# Designing a minibinder against the orange carotenoid-binding protein

This site on the orange carotenoid-binding protein of Cyanophyceae poses a mixed chemical problem. A binder has to cover a largely nonpolar helical surface, accommodate the charged and polar groups around its rim, and meet the backbone of an exposed strand. The structures and binding effects described here all came from computation, not from experiment.

Target sequence: MVATSNQNLISTPVEAVDTAITQFQQLTTDDQLAALWFIYLQTGKAITPAAPGAARLQLAEGLLNQVKAMSHQEQLQFMRNLVEKVNTPETRAYGVLSANTKLAFWYRLAQWMEDGTVIPMPYGYRMSEKGTQTLAKIEWLEFNQQITILRRIVVDMGVDPLA

Starting binder, 91 residues: DNVFYLIAYFFDVFFKYLEAGGNYQVLAVILQRDDDTGDFYAIFILSNGNIVVYRNDEEVDDIDAFLDFLRRKYPEIYQLLLAALRAYRRR

Backbone model:
Amino acid sequence: MVATSNQNLISTPVEAVDTAITQFQQLTTDDQLAALWFIYLQTGKAITPAAPGAARLQLAEGLLNQVKAMSHQEQLQFMRNLVEKVNTPETRAYGVLSANTKLAFWYRLAQWMEDGTVIPMPYGYRMSEKGTQTLAKIEWLEFNQQITILRRIVVDMGVDPLA
Amino acid sequence: DNVFYLIAYFFDVFFKYLEAGGNYQVLAVILQRDDDTGDFYAIFILSNGNIVVYRNDEEVDDIDAFLDFLRRKYPEIYQLLLAALRAYRRR
């Protein structure tokens, strides 16, 4: 519940977000990765970078370059390790990133999946019925809620060595 | 990787918009860098038909001045914004 929750008895977007995250977290690792891909496809087209600048974020770009240099199978295993919180140097490097930087990291990986730089979404992957139902709930929400869900999901991934 | 930094910039200002009490759905975002100053702009097209603009980390107060700047210096981006506004606004 957030700042408006106690004034009226209303079903709120916050309740829908919390429900979607709970259901997402019950999915298998590969269903979670597939759902992230489809949410990216829906939300990413609304974001138009018109003129990229030269500025760089130091904390995350090194990790992005490491993942880019991996084989496709290693990239897939890295993404699974993030979801499953397997303790590796790479999942720890992810774990120290800020919440918004983790979001940007995943969006950049998803862009690289479109051109094959990172392992693409497998043609013919079939989500479970539970995964399909969870994805449909998230797709029914609007942009602000979908991005909020994504941030909470990606913050839960990886291993924070300082926690 | 300039694209990564623009995406990270978007998420920083998007959550600033939400934390400031932004209630309208963001329907589209245009991200623009000013090549002369290095400033980043994020233009949010909102579900109420209005826009919110961030220059770096701060919301732009004078939207008319920003639109005039965009029209003069980046006319292709200005036309993209007008097209997006026509697509998302309702009568």

In the starting model, the binder's first helix lay across the target's helices, its first strand paired with target A46 to A50, and the loop between them reached target E142 to Q145. Each variant was built on the working design, the best at that point, and compared with it.

## 1. V29→I

With V29→I, predicted affinity was essentially unchanged, and valine stayed. This binder strand residue kept its backbone hydrogen bonds to target A46 and T48, while the larger side chain added packing against target A46, I47 and F143. Both β-branched residues suit a strand, and the extra contact brought no evident benefit.

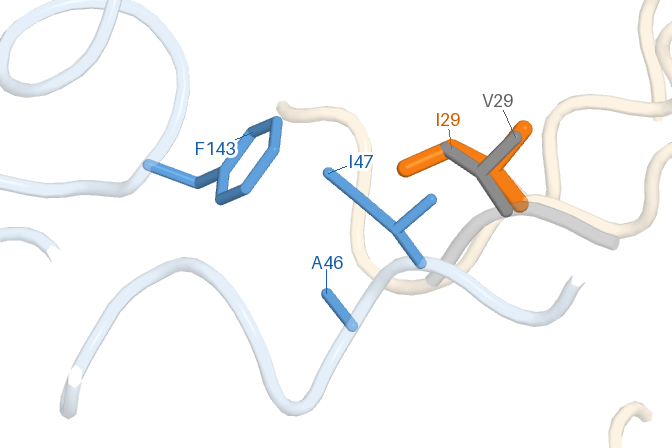
V29→I beside target A46, I47 and F143, with the old side chain gray, the new one orange and target residues blue. In every panel, a dashed line is a polar contact in that particular model; the text counts only contacts that most of the models share.

## 2. V26→I

V26→I gave an equally good predicted binder and was not kept. Like valine, isoleucine in this binder loop rested against target F143 and hydrogen-bonded through its backbone to target N144. The position apparently had room for another carbon but little use for it.

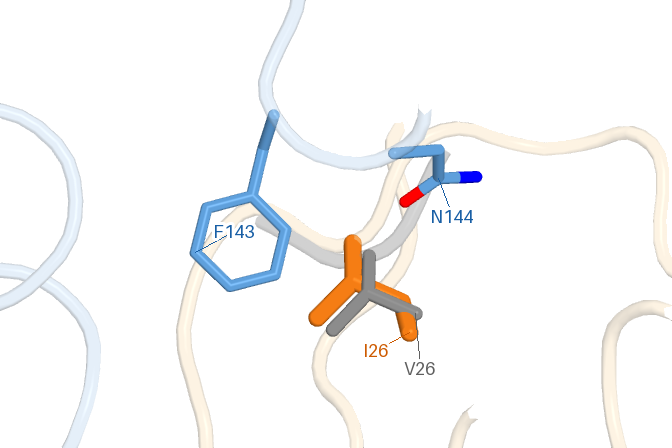
V26→I with target F143 and N144.

## 3. F15→L

F15→L made the design far less likely to bind, by the model, and was dropped. The phenylalanine, on the binder's first helix, had spanned target L103, I147, T148 and R151. With leucine, no reliable binding arrangement emerged. Leucine is also hydrophobic, so the ring's reach and broad face were probably what mattered.

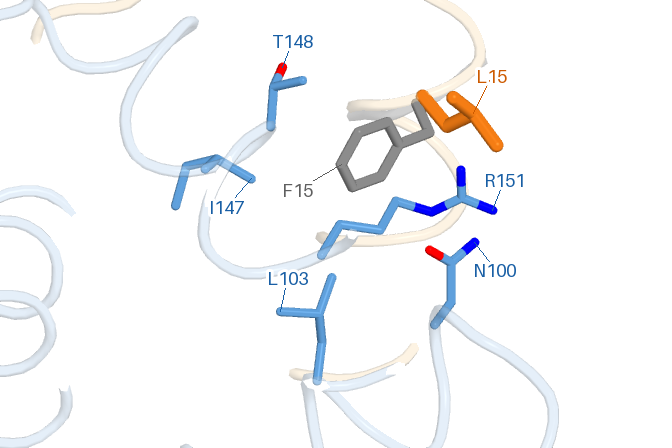
F15→L among target N100, L103, I147, T148 and R151.

## 4. N2→H and Q25→S

Together, N2→H and Q25→S lowered predicted affinity, and neither was retained. At the start of the binder's first helix, asparagine had lain against target P52 and G53 and hydrogen-bonded to the backbone of target A54; histidine only grazed target A51 and P52. In the binder loop, glutamine had hydrogen-bonded to target Q145 and the backbone of target F143 and N144; the shorter serine merely touched target E142. Either loss could have been responsible.

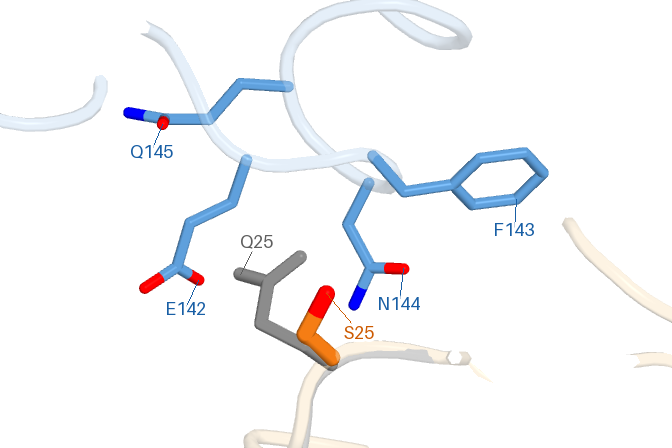
Q25→S with target E142, F143, N144 and Q145.

## 5. V26→Y

V26→Y produced a much poorer predicted binder and was discarded. Valine's contacts with target F143 and N144 gave way to a complex that could not be modelled with confidence. Since isoleucine had been tolerated here, a bulky phenol ring probably exceeded the available space.

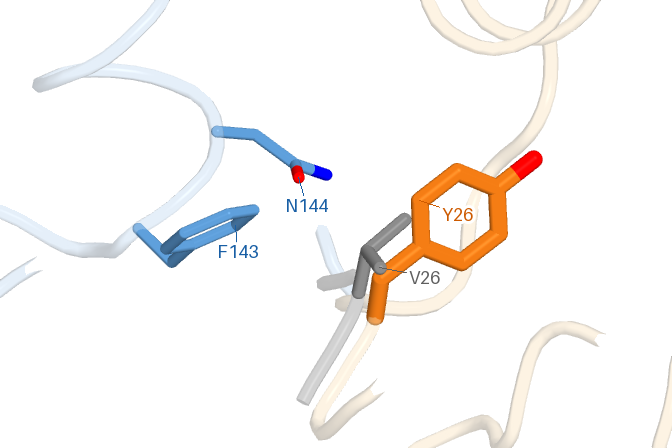
V26→Y beside target F143 and N144.

## 6. R33→Q and I63→L

The pair R33→Q and I63→L left predicted affinity about where it was, so the working design stood. Arginine on the binder's first strand had packed against target G53, whereas glutamine only brushed target A51 to G53. Binder position 63, in the second helix, made no consistent target contact with either side chain. The arginine had formed no salt bridge to the target, which may explain why its charge seemed dispensable.

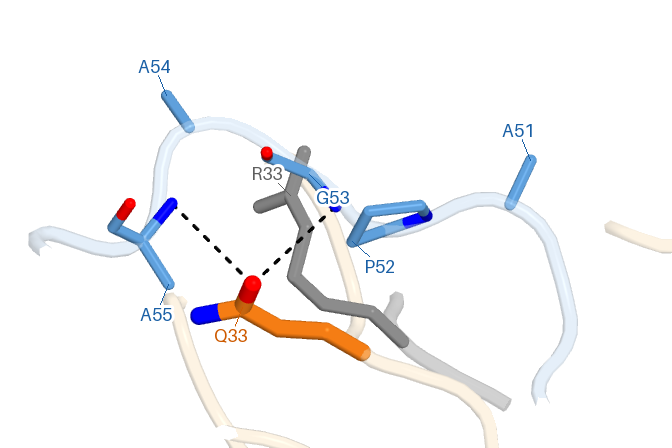
R33→Q alongside target A51, P52, G53, A54 and A55.

## 7. F15→L and Q25→R

Combining F15→L with Q25→R sharply reduced predicted affinity, and both were dropped. No dependable pose remained to replace the ring's packing around target I147 or the glutamine's hydrogen bonds near target N144. F15→L had done the same alone, so this variant revealed little about arginine at binder position 25.

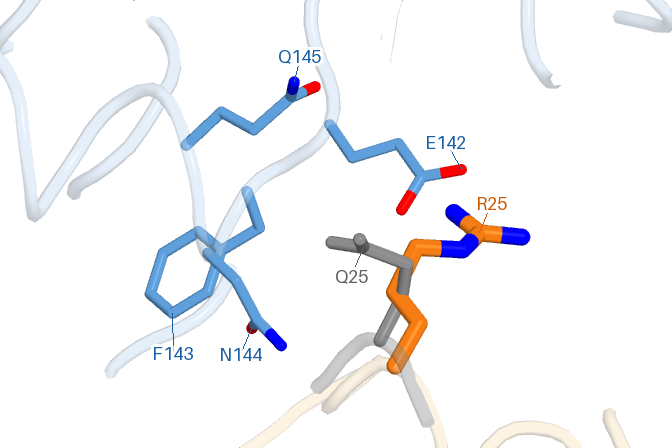
Q25→R with target E142, F143, N144 and Q145.

## 8. Q32→E

After Q32→E, the design was about as likely to bind, by the model, and glutamine stayed. Both side chains at this binder strand position only skimmed target A50 and A51, although binder L31 lost its contact with target P49. Alanines offer a carboxylate no charged partner, consistent with the lack of gain.

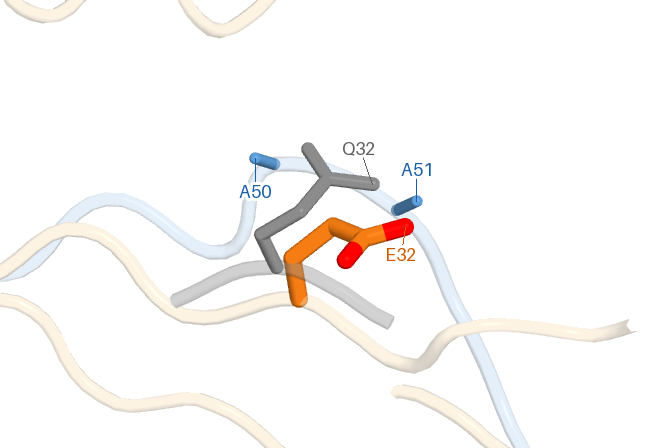
Q32→E near target A50 and A51.

## 9. I7→M

I7→M raised predicted affinity and entered the working design. Methionine, on the binder's first helix, preserved isoleucine's packing against target A104 and Y107 and also reached target I47. Binder V29 gained contact with target I47 too, while binder Y5 and A8 lost contact with target E61 and L57, respectively. The longer, flexible side chain plausibly filled the nonpolar space between the target's helix and strand more fully.

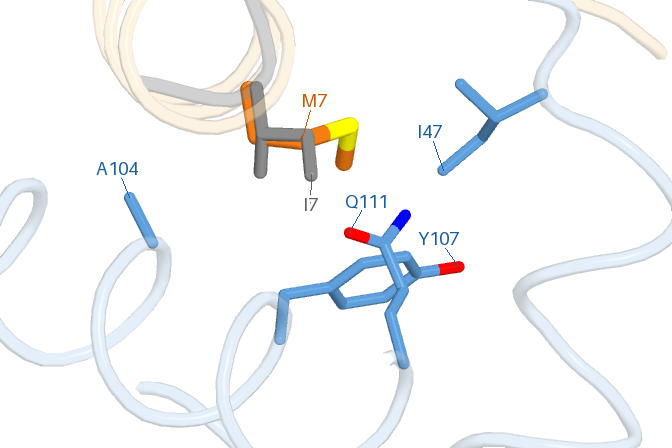
I7→M among target I47, A104, Y107 and Q111.

## 10. V3→I and R33→Q

V3→I with R33→Q yielded a better predicted binder, and both were carried forward. Isoleucine in the binder's first helix lay against target R108, as valine had, perhaps covering more of the arginine's hydrocarbon stem. At binder position 33, packing on target G53 became a faint contact with target A54. The earlier neutral pair containing R33→Q hinted that V3→I contributed, but neither substitution was tested alone.

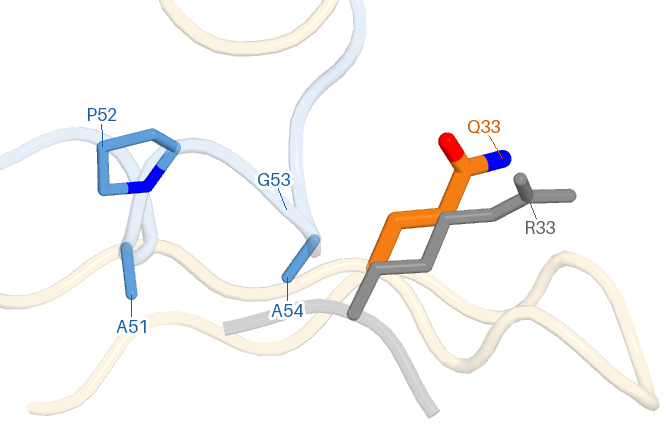
R33→Q with target A51, P52, G53 and A54.

## 11. F10→K and L31→M

Predicted affinity fell steeply with F10→K and L31→M, and the pair was rejected. Binder F10 had packed against target I47 and F143, while binder L31 had touched target P49 and paired its backbone with target T48 and A50. The variant had no trustworthy pose. Placing a charged lysine against nonpolar residues was the likelier cause, though the two effects were not separated.

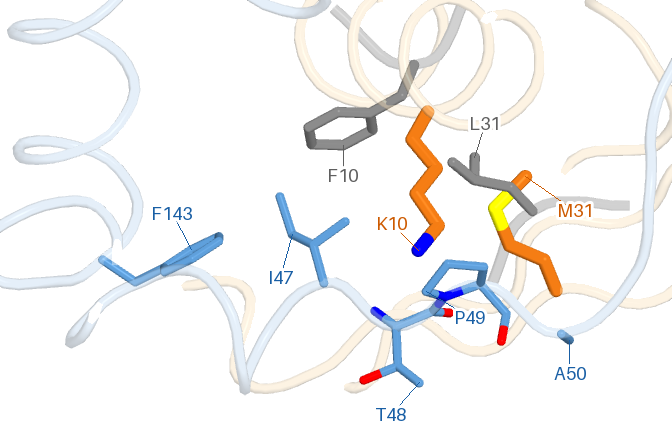
L31→M and F10→K with target I47, T48, P49, A50 and F143.

## 12. D1→V

D1→V left the design far less likely to bind, by the model, so aspartate remained. In the working design this terminal binder residue had no stable target contact, and valine gained one with target A51, so the contacts did not explain the drop. Aspartate had formed a salt bridge with target R108 in the starting model and can also stabilize the start of a helix; either role might have mattered.

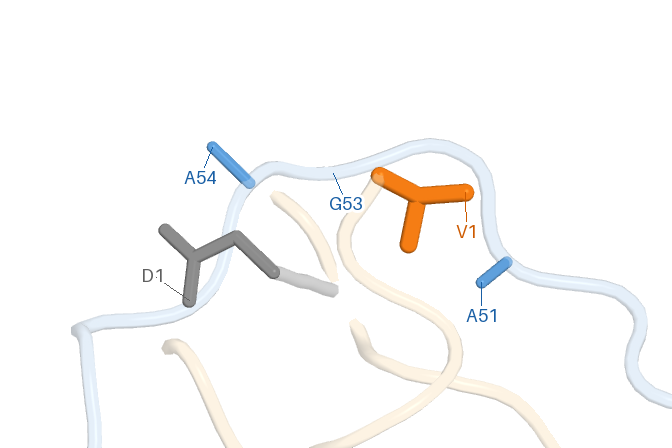
D1→V with target A51, G53 and A54, the old binder overlaid on the new pose.

## 13. L27→N

A much poorer predicted binder resulted from L27→N, which was not kept. Both residues at this position in the binder's first strand made only marginal contact with target A46. Elsewhere, binder M7 lost contact with target A104, while binder N2 and Y5 gained packing. These shifts offered no clear explanation, but the polar asparagine may have weakened the binder's own fold.

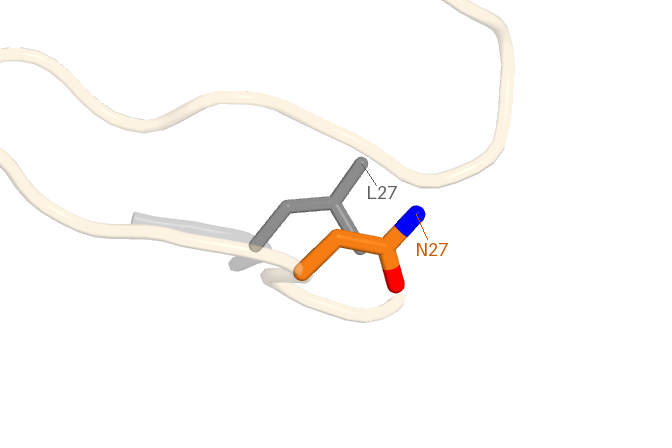
L27→N, with no target residue near enough to be drawn.

## 14. M7→F and Q25→D

With M7→F and Q25→D, predicted affinity was lower, and the working design was unchanged. Phenylalanine kept methionine's contacts with target I47, A104 and Y107 and added target Q111. Aspartate still hydrogen-bonded to the backbone of target F143 and N144, but lost the bond to target Q145 and brought a negative charge close to target E142. Repulsion was a plausible cause, although a poor fit of the rigid ring could not be excluded.

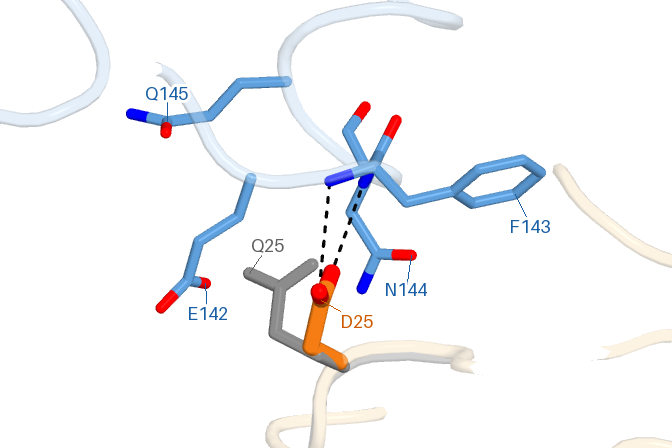
Q25→D beside target E142, F143, N144 and Q145.

## 15. I3→W

I3→W greatly reduced predicted affinity and was set aside. Tryptophan extended beyond isoleucine's partner, target R108, to target P49, Y107 and Q111. Meanwhile, binder M7 lost contact with target A104, and binder Q25 lost its hydrogen bond to the backbone of target F143. The large indole may have nudged the helix out of place, gaining local contacts at the expense of the overall fit.

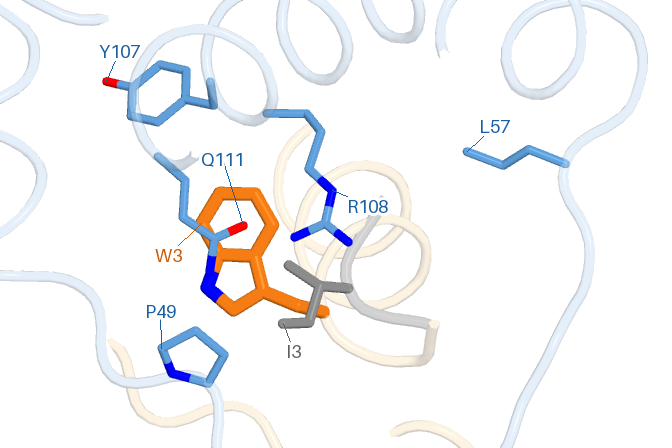
I3→W among target P49, L57, Y107, R108 and Q111.

## 16. Q32→M

Q32→M made the design more likely to bind, by the model, and joined the working design. Glutamine had scarcely reached target A50, whereas methionine packed against target A51, and neighboring binder L31 gained a backbone hydrogen bond to that same alanine. A nonpolar side chain apparently suited this alanine-rich stretch better than glutamine or glutamate and may have helped extend the strand pairing.

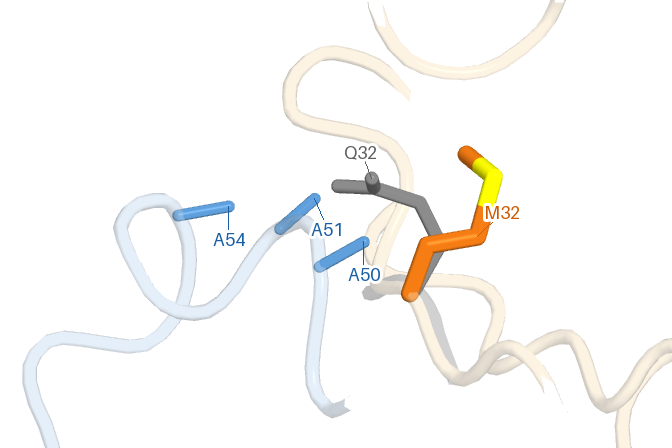
Q32→M with target A50, A51 and A54.

## 17. I77→L

I77→L gave a far poorer predicted binder, so isoleucine was retained. Both isomers, on the binder's third helix, packed against target A50. With leucine, however, binder M32 lost its contact with target A51 and binder L31 lost its backbone bond there, despite new packing by binder F4 and Y5. The altered branching probably disturbed the support behind the paired strand.

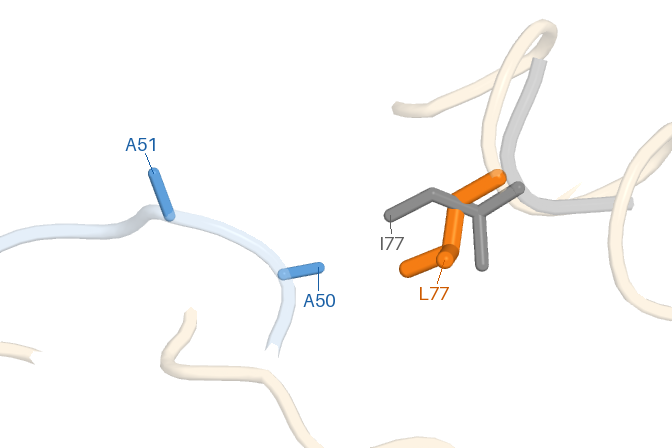
I77→L near target A50 and A51.

## What the predictions favor at this site

The best design came from variant 16 and carried V3→I, I7→M, Q32→M and R33→Q. It was a far better predicted binder than the start, with a confidently modelled interface.

Final binder: DNIFYLMAYFFDVFFKYLEAGGNYQVLAVILMQDDDTGDFYAIFILSNGNIVVYRNDEEVDDIDAFLDFLRRKYPEIYQLLLAALRAYRRR

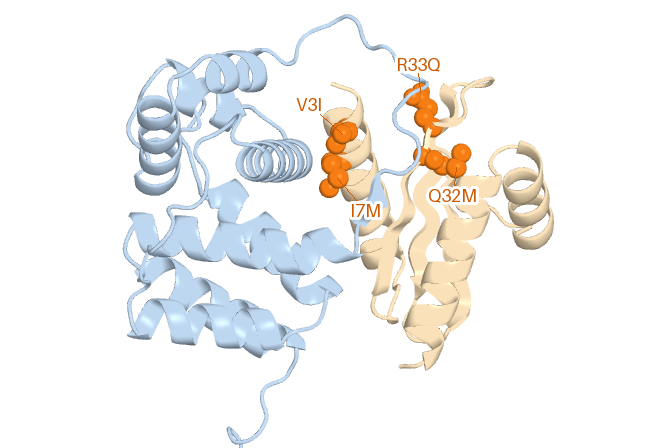
The final complex, with the target pale blue, the binder pale orange and side chains that differ from the start as orange spheres.

The predictions favored a hydrophobic face on the binder's first helix. Binder F4, F10, F11, F14 and F15 covered the surface around target L64, L103, A104, F143 and I147. Of these, only position 15 was changed alone, and it needed its ring over leucine. Flexible methionine suited binder position 7, bridging target I47, A104 and Y107, while a modest aliphatic residue suited position 3, against target R108.

Along the target's strand and adjoining loop, the models favored backbone pairing through binder positions 29, 31 and 33, with methionine at 32 against target A51 and isoleucine at 77 against target A50. At the polar rim, the preferred design kept binder D1 near target R108, D12 bonded to target N100, and Q25 bonded along target F143 to Q145, with valine or isoleucine acceptable at binder position 26.

The predictions argued against large aromatics at binder positions 3 and 26, valine at 1, asparagine at 27 and leucine at 77. Paired substitutions also cautioned, less conclusively, against lysine at binder position 10 and a shortened or acidic side chain at 25. Added contacts alone were a poor guide: close-fitting side chains that left the helix packing and strand pairing intact fared best in the models.